# Reshaping a minibinder against a CsoR family repressor

A phenylalanine near the end of the target chain presented its aromatic ring to a 71-residue helical minibinder. The target was a bacterial copper-sensing transcriptional repressor of the CsoR family.

Target sequence: MRFTKEIDRLKRVEGQARGVIRMMEDERYCVDILQQISAMEAALRATRTRVLAIHAQACVAEAIESGDKEAQRVKFAELAELFGKMGH

Starting binder: SITREEVKRRLEEAVEADQETRIRMIEEAGREAAEEGLIEAVALAQTLKQISEGSDDPEMREHLLELVRAL

Backbone model:
């Protein structure tokens, strides 16, 4: 499967989310809850960036193989926009 | 201790080099970015390397620069 590592990372985030729900139900200290949410955010950002890399690799391969310079321009412009958005 | 901005500058320099030197510079910048956890810069470096390996066309330089500027 193409996304094996990414799926595993998301499954870990899913488990973390369940853990946070339990902490809230148990009225655990909010700072501990916030730290877990921050860990989840970092994991999601890493996953998003890996998916971008996978997409970019496929787009580059396709654009180069096409030989169509206009299609290449459009695809590379799209990638530049996506990379700009992912820098956050 | 390389920063995102320094990786960007190294990649801009790499784009101006010939194909062999460019690929080597991209690989080095990407490796340093990976050591610092600059995930987006690593993804960009991988993309630039693939383009460079697939084309030695001077016209591709503008596309490479556009991608680097997005970082």
């Amino acid at each position: 499967m193409r996304f094996t590592k990414e799926i595993d990372r998301l499954k870990r985030v899913e488990g973390q989310a369940r853990g946070v729900i339990r902490m809230m139900e148990d009225e655990r200290y909010c700072v501990d809850i916030l730290q877990q949410i921050s860990a989840m955010e970092a994991a999601l950002r890493a996953t998003r960036t890996r998916v971008l890399a996978i997409h970019a690799q496929a787009c580059v391969a396709e654009a180069i193989e096409s030989g169509d310079k206009e299609a290449q321009r459009v695809k590379f412009a799209e990638l530049a926009e996506l990379f700009g958005k992912m820098g956050h | 201790s390389i920063t995102r901005e320094e990786v960007k500058r190294r990649l801009e320099e790499a784009v101006e080099a010939d194909q062999e030197t460019r690929i080597r510079m991209i690989e080095e910048a990407g490796r340093e970015a990976a050591e610092e956890g600059l995930i987006e810069a690593v993804a960009l470096a991988q993309t630039l390397k693939q383009i460079s390996e697939g084309s030695d066309d001077p016209e591709m330089r503008e596309h490479l620069l556009e991608l680097v500027r997005a970082l």

All structures and binding outcomes here were predicted computationally, and none was measured in an experiment.

Binder helix 3 initially lay against that ring, target Phe83, while helix 4 reached target Phe76 and Ala80. Below, target residues are labeled as such, and all others belong to the binder. Each variant was built on the working design, the best so far, and its substitutions were carried forward only if it came out ahead.

## G54E+E66K

Gly54 in helix 3 grazed target Ile64, and Glu66 in helix 4 rested on target Ala80. The variant was computed to be unfavorable. It had no reliable placement, leaving both the added bulk and the altered charges as possible causes.

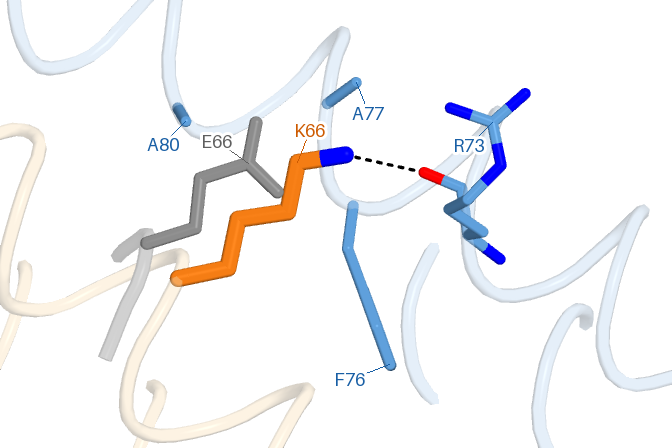
E66K, with the old side chain gray, the new one orange, and target Arg73, Phe76, Ala77 and Ala80 blue. Here and below, any dashes link polar atoms that lie close in one sampled model; the text counts only contacts that most of the models share.

## A43K+I51E+E59G

Ala43 touched target Phe83, Ile51 lay against target Val60 and Phe76, and Glu59 formed a salt bridge with target Lys69. This combination came out far behind in the prediction. No dependable pose emerged, plausibly because charges entered nonpolar patches while an ion pair was removed.

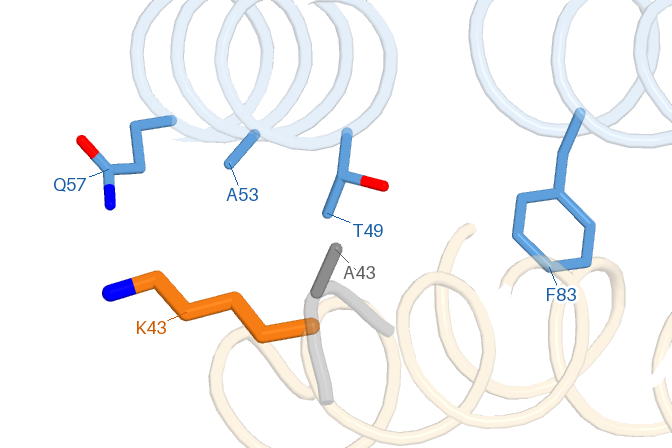
A43K beside target Thr49, Ala53, Gln57 and Phe83.

## I39P+T47V

In helix 3, Ile39 contacted target Ala46 and Thr49, and Thr47 met target Phe83. The pair was computed to be favorable and became the working design. Pro39 touched target Arg45 and Thr49, while Val47 kept the ring contact and Ala70 lost its own. Proline can suit a helix start and valine an aromatic neighbor, but neither effect was isolated.

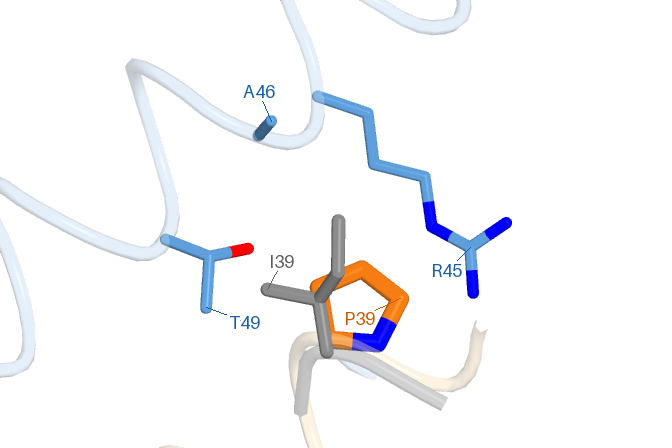
I39P near target Arg45, Ala46 and Thr49.

## P39I+G54A+L64M

Pro39 sat against target Arg45 and Thr49, Gly54 hardly reached target Ile64, and Leu64 in helix 4 had no steady target partner. The variant came out ahead in the prediction, and all three substitutions were kept. Ile39 retained proline's partners, Met64 made no steady contact, and Ala54 settled against target Ile64. Alanine's methyl group may have filled a gap and steadied the helix, though the credit cannot be divided.

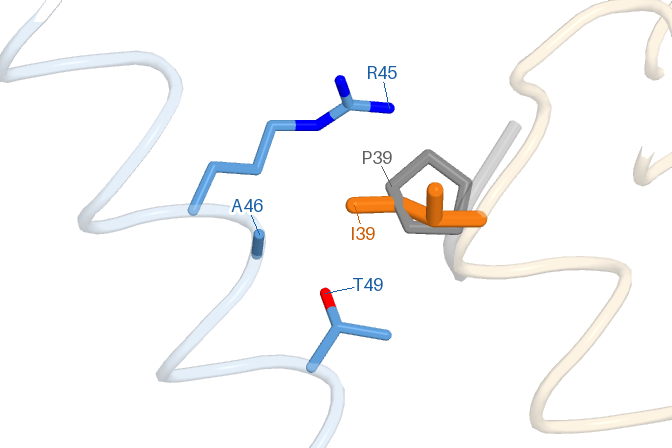
P39I with target Arg45, Ala46 and Thr49.

## E40I+H63R

Glu40 in helix 3 now formed a salt bridge with target Arg45, and His63 in helix 4 leaned on target Arg73 and Phe76. The change was computed to be strongly unfavorable. Ile40 touched target Phe83, Met86 and Gly87, and Arg63 kept histidine's partners. Glu59 gained packing against target Lys69, while Glu66 left target Ala80. The new nonpolar contacts apparently could not offset losing the bridge, placing arginine beside arginine, or both.

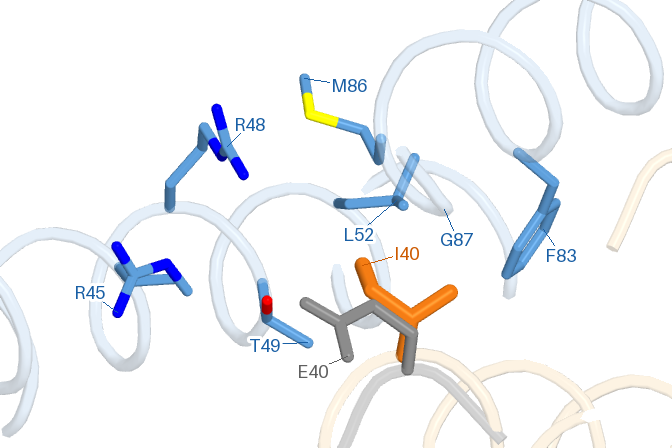
E40I among target Arg45, Arg48, Phe83, Met86 and Gly87.

## H63R+L67F

His63 adjoined target Arg73 and Phe76, and Leu67, one turn along, met target Leu79 and Ala80. The prediction put this variant far behind. Its placement was uncertain, but charge repulsion at Arg63 or crowding by Phe67 could have contributed.

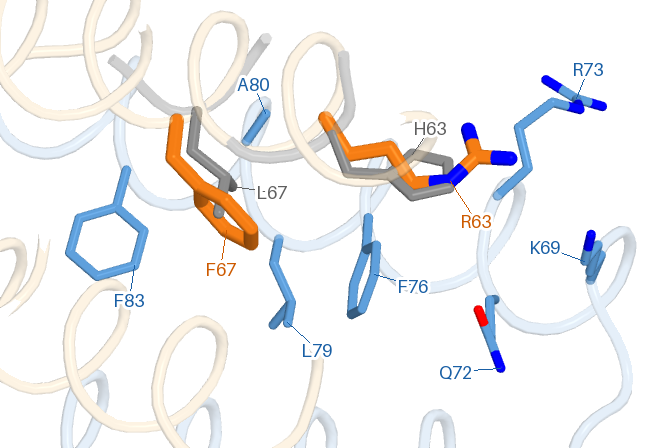
H63R and L67F facing target Arg73, Phe76, Leu79 and Ala80.

## E40I+Q50V

Glu40 paired with target Arg45, while Gln50 in helix 3 lay against target Gln57 and Val60, hydrogen bonding to the former's backbone. The computed result was highly unfavorable, with no trustworthy pose. Neither hydrocarbon side chain could reproduce those polar interactions, a likely cost.

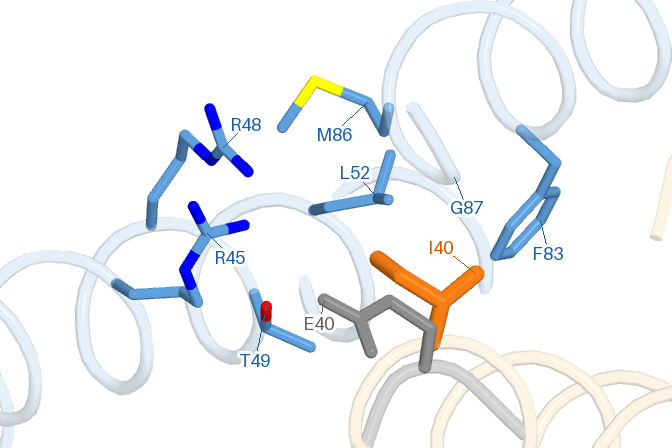
E40I near target Arg45, Arg48 and Met86.

## E40D+E66A

Glu40 bridged to target Arg45, and Glu66 contacted target Ala80. Shortening both left the variant far behind in the prediction. Asp40 touched target Gly87 without forming the bridge, and Ala66 only brushed target Ala80. Negative charge at position 40 may need glutamate's reach to be useful.

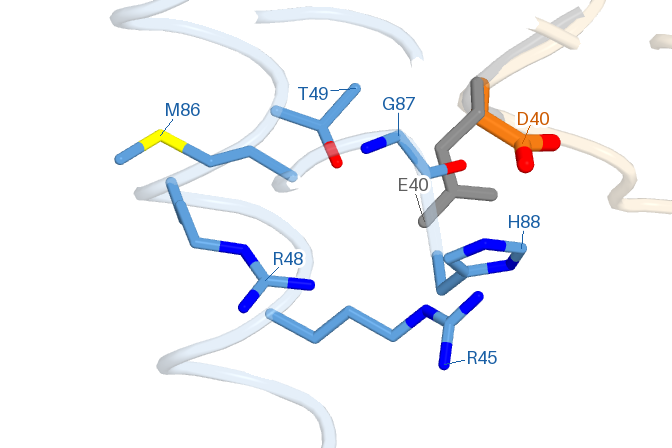
E40D with target Arg45, Arg48, Met86 and Gly87.

## E40D+Q50W+L67W

The original side chains supplied the bridge to target Arg45, the hydrogen bond to target Gln57 and packing against target Leu79 and Ala80, respectively. Their replacement was computed to be very unfavorable. No clear pose resulted, perhaps because the tryptophans were too large to fit between the helices.

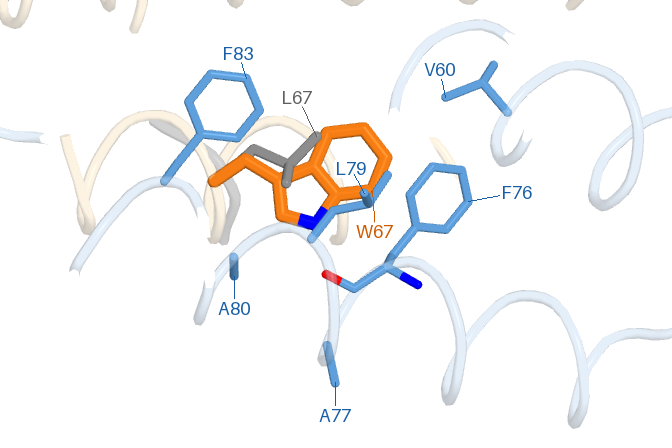
L67W laid onto the earlier design's pose, near target Phe76, Leu79, Ala80 and Phe83.

## A43H+Q50S+M60F

Ala43 skimmed target Thr49, Ala53 and Phe83, Gln50 bonded to target Gln57, and Met60 in helix 4 touched target Gln72 and Phe76. The variant came out well behind in the prediction and could not be placed reliably. The rings may have crowded the interface, and serine was probably too short for the hydrogen bond.

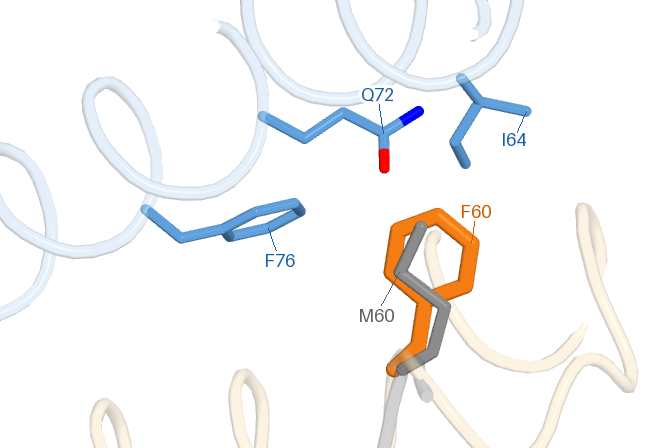
M60F beside target Ile64, Gln72 and Phe76.

## I39D+L44Y

Ile39 rested on target Arg45 and Thr49, and Leu44 in helix 3 on target Phe83. This pair was computed to be strongly unfavorable. The pose was unresolved, although lost nonpolar surface at 39 or excess bulk at 44 would be plausible reasons.

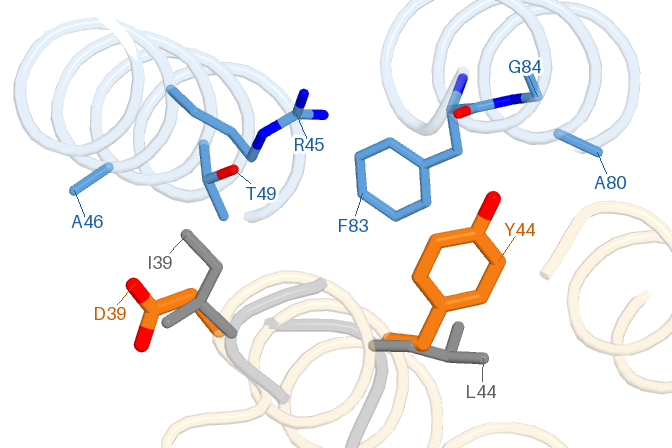
I39D and L44Y with target Arg45, Thr49 and Phe83.

## R4L+L71G

Arg4 in helix 1 hydrogen bonded to the backbone of target Gly87, while the terminal Leu71 lacked a steady target contact. The variant came out behind in the prediction. Leu4 had no lasting partner, and Gly71 only grazed target Phe83, Gly84 and Gly87, suggesting that the peripheral hydrogen bond had been useful.

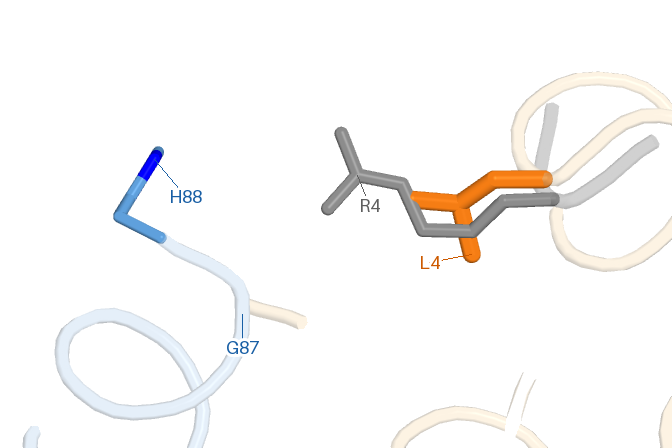
R4L near target Gly87 and His88.

## E40D+L44F

Glu40 paired with target Arg45, and Leu44 adjoined target Phe83. Although chemically conservative, the substitutions were computed to be highly unfavorable. No convincing pose was found, possibly because aspartate fell short or phenylalanine crowded the target's ring.

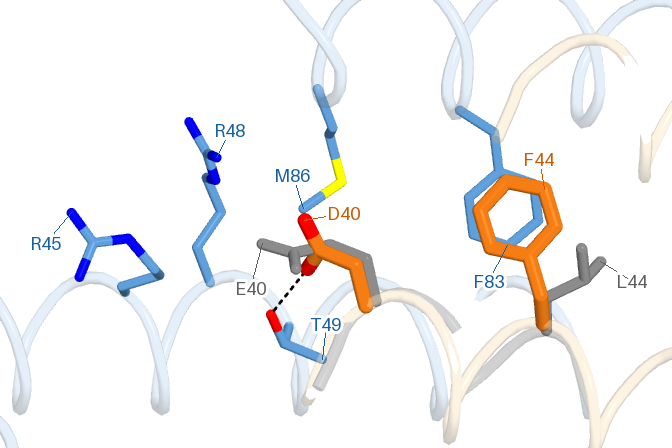
E40D and L44F among target Arg45, Arg48, Phe83 and Met86.

## I39Y+M60V

Ile39 met target Arg45 and Thr49, while Met60 reached target Gln72 and Phe76. In the prediction, the variant fell far behind. Tyr39 contacted target Ala46 and Thr49, and Glu40 picked up target Gly87, but Val60 had no steady partner. Short, branched valine probably could not span the gap that methionine had, though tyrosine may also have hurt.

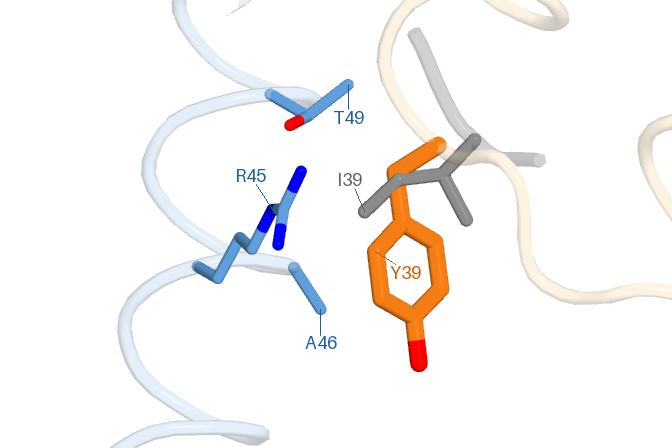
I39Y beside target Arg45, Ala46 and Thr49.

## V47T+D57Q

Val47 lay against target Phe83, and Asp57, in the loop before helix 4, formed a salt bridge with target Lys69. The variant was computed to be favorable and became the working design. Thr47 kept the ring contact, while Gln57 made no steady target contact. These contacts do not explain the gain.

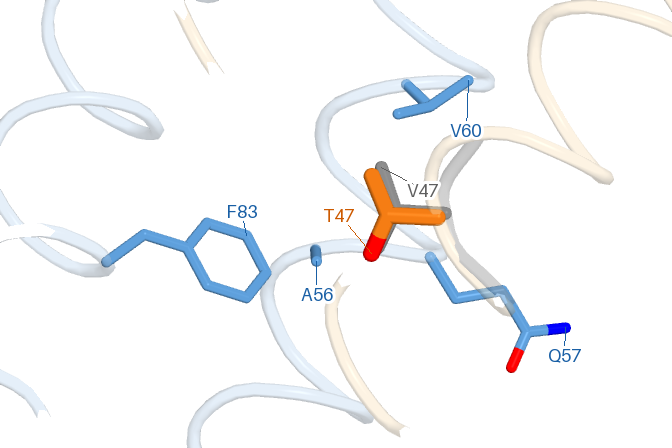
V47T with target Ala56, Gln57, Val60 and Phe83.

## E40I+M60E

Glu40 now bridged to target Arg45 and Arg48 and touched target Met86, while Met60 rested on target Phe76. The pair came out far behind in the prediction, without a settled pose. Hydrocarbon facing the arginines and a charge facing the ring probably mismatched both patches.

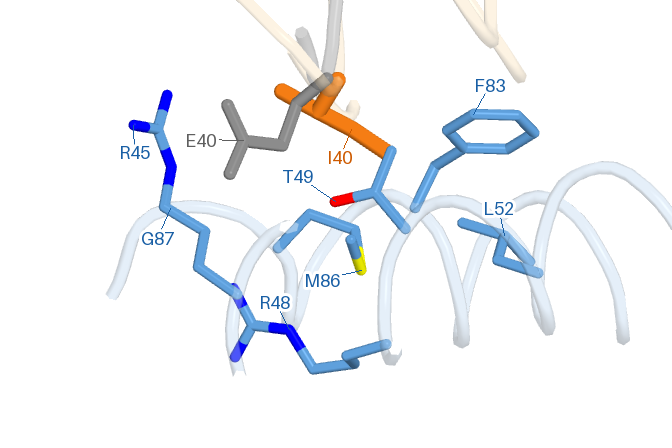
E40I laid onto the earlier design's pose, near target Arg45, Arg48 and Met86.

## G37K+I51F+L71M

The backbone of loop residue Gly37 hydrogen bonded to target Arg45, Ile51 contacted target Val60 and Phe76, and Leu71 brushed target Phe83 and Met86. The combination was computed to be very unfavorable, and its placement was doubtful. Lysine may have strained the turn, or phenylalanine may have overfilled isoleucine's space.

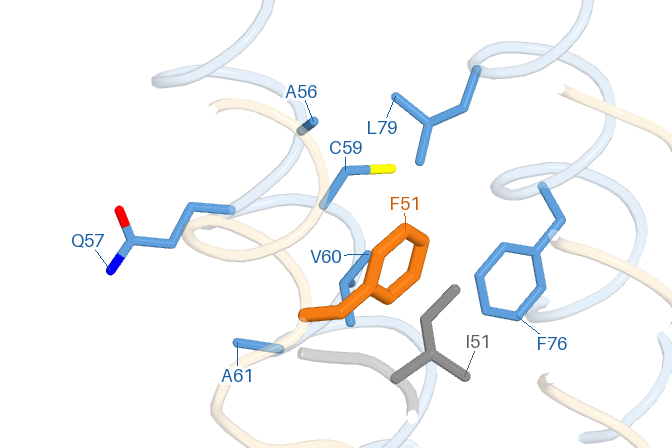
I51F laid onto the earlier design's pose, among target Val60, Phe76 and Leu79.

## Q46E+L71T

Gln46 in helix 3 lightly touched target Ala53, as Leu71 did target Phe83 and Met86. This variant came out behind in the prediction. Glu46 gained a salt bridge with target Arg50, and Thr71 still grazed target Phe83. The contacts offer no clear cause, although an exposed ion pair may not repay the cost of shedding water.

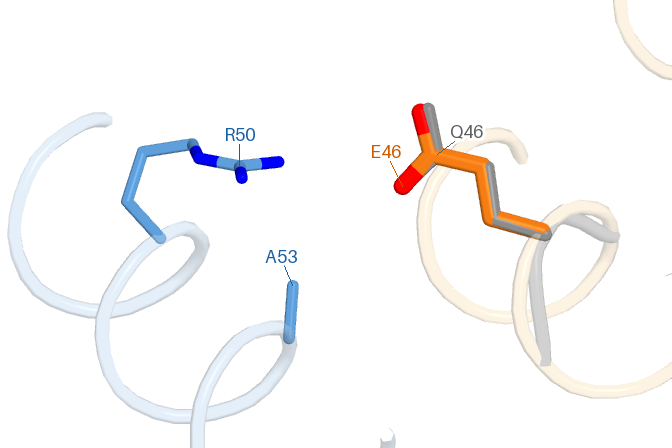
Q46E beside target Arg50 and Ala53.

## The resulting design

The best design came from the V47T+D57Q variant. With positions 39 and 47 back at their original residues, it differed from the start by G54A+D57Q+L64M. It came out far ahead of the start in the prediction, with a confidently modeled interface.

Final binder: SITREEVKRRLEEAVEADQETRIRMIEEAGREAAEEGLIEAVALAQTLKQISEASDQPEMREHMLELVRAL

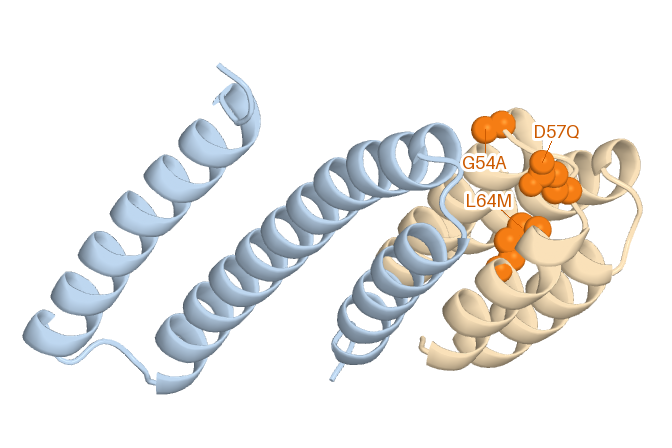
The final complex, with the target pale blue, the binder pale orange and side chains that differ from the start as orange spheres.

## What this target wants from a binder

The predictions favored a largely nonpolar core of moderately sized side chains on helices 3 and 4. Leu44 and Thr47 met target Phe83, while Ile51, the long Met60 and His63 surrounded target Phe76. Leu67 covered target Leu79 and Ala80, Ile39 met target Thr49, and the small Ala54 reached target Ile64.

Around that core, they favored polar groups with sufficient reach: Glu40 for target Arg45 and Arg48, Gln50 for the backbone of target Gln57, and Glu59 for target Lys69. Gly37 and Arg4 also appeared worth keeping, whereas the salt bridge from Asp57 was dispensable.

Variants were predicted to fare worse when they added aromatic bulk to the interface, put charges into its nonpolar core, or replaced Glu40, even with aspartate. Because every variant combined substitutions, these preferences are inferred from patterns and were never established one residue at a time.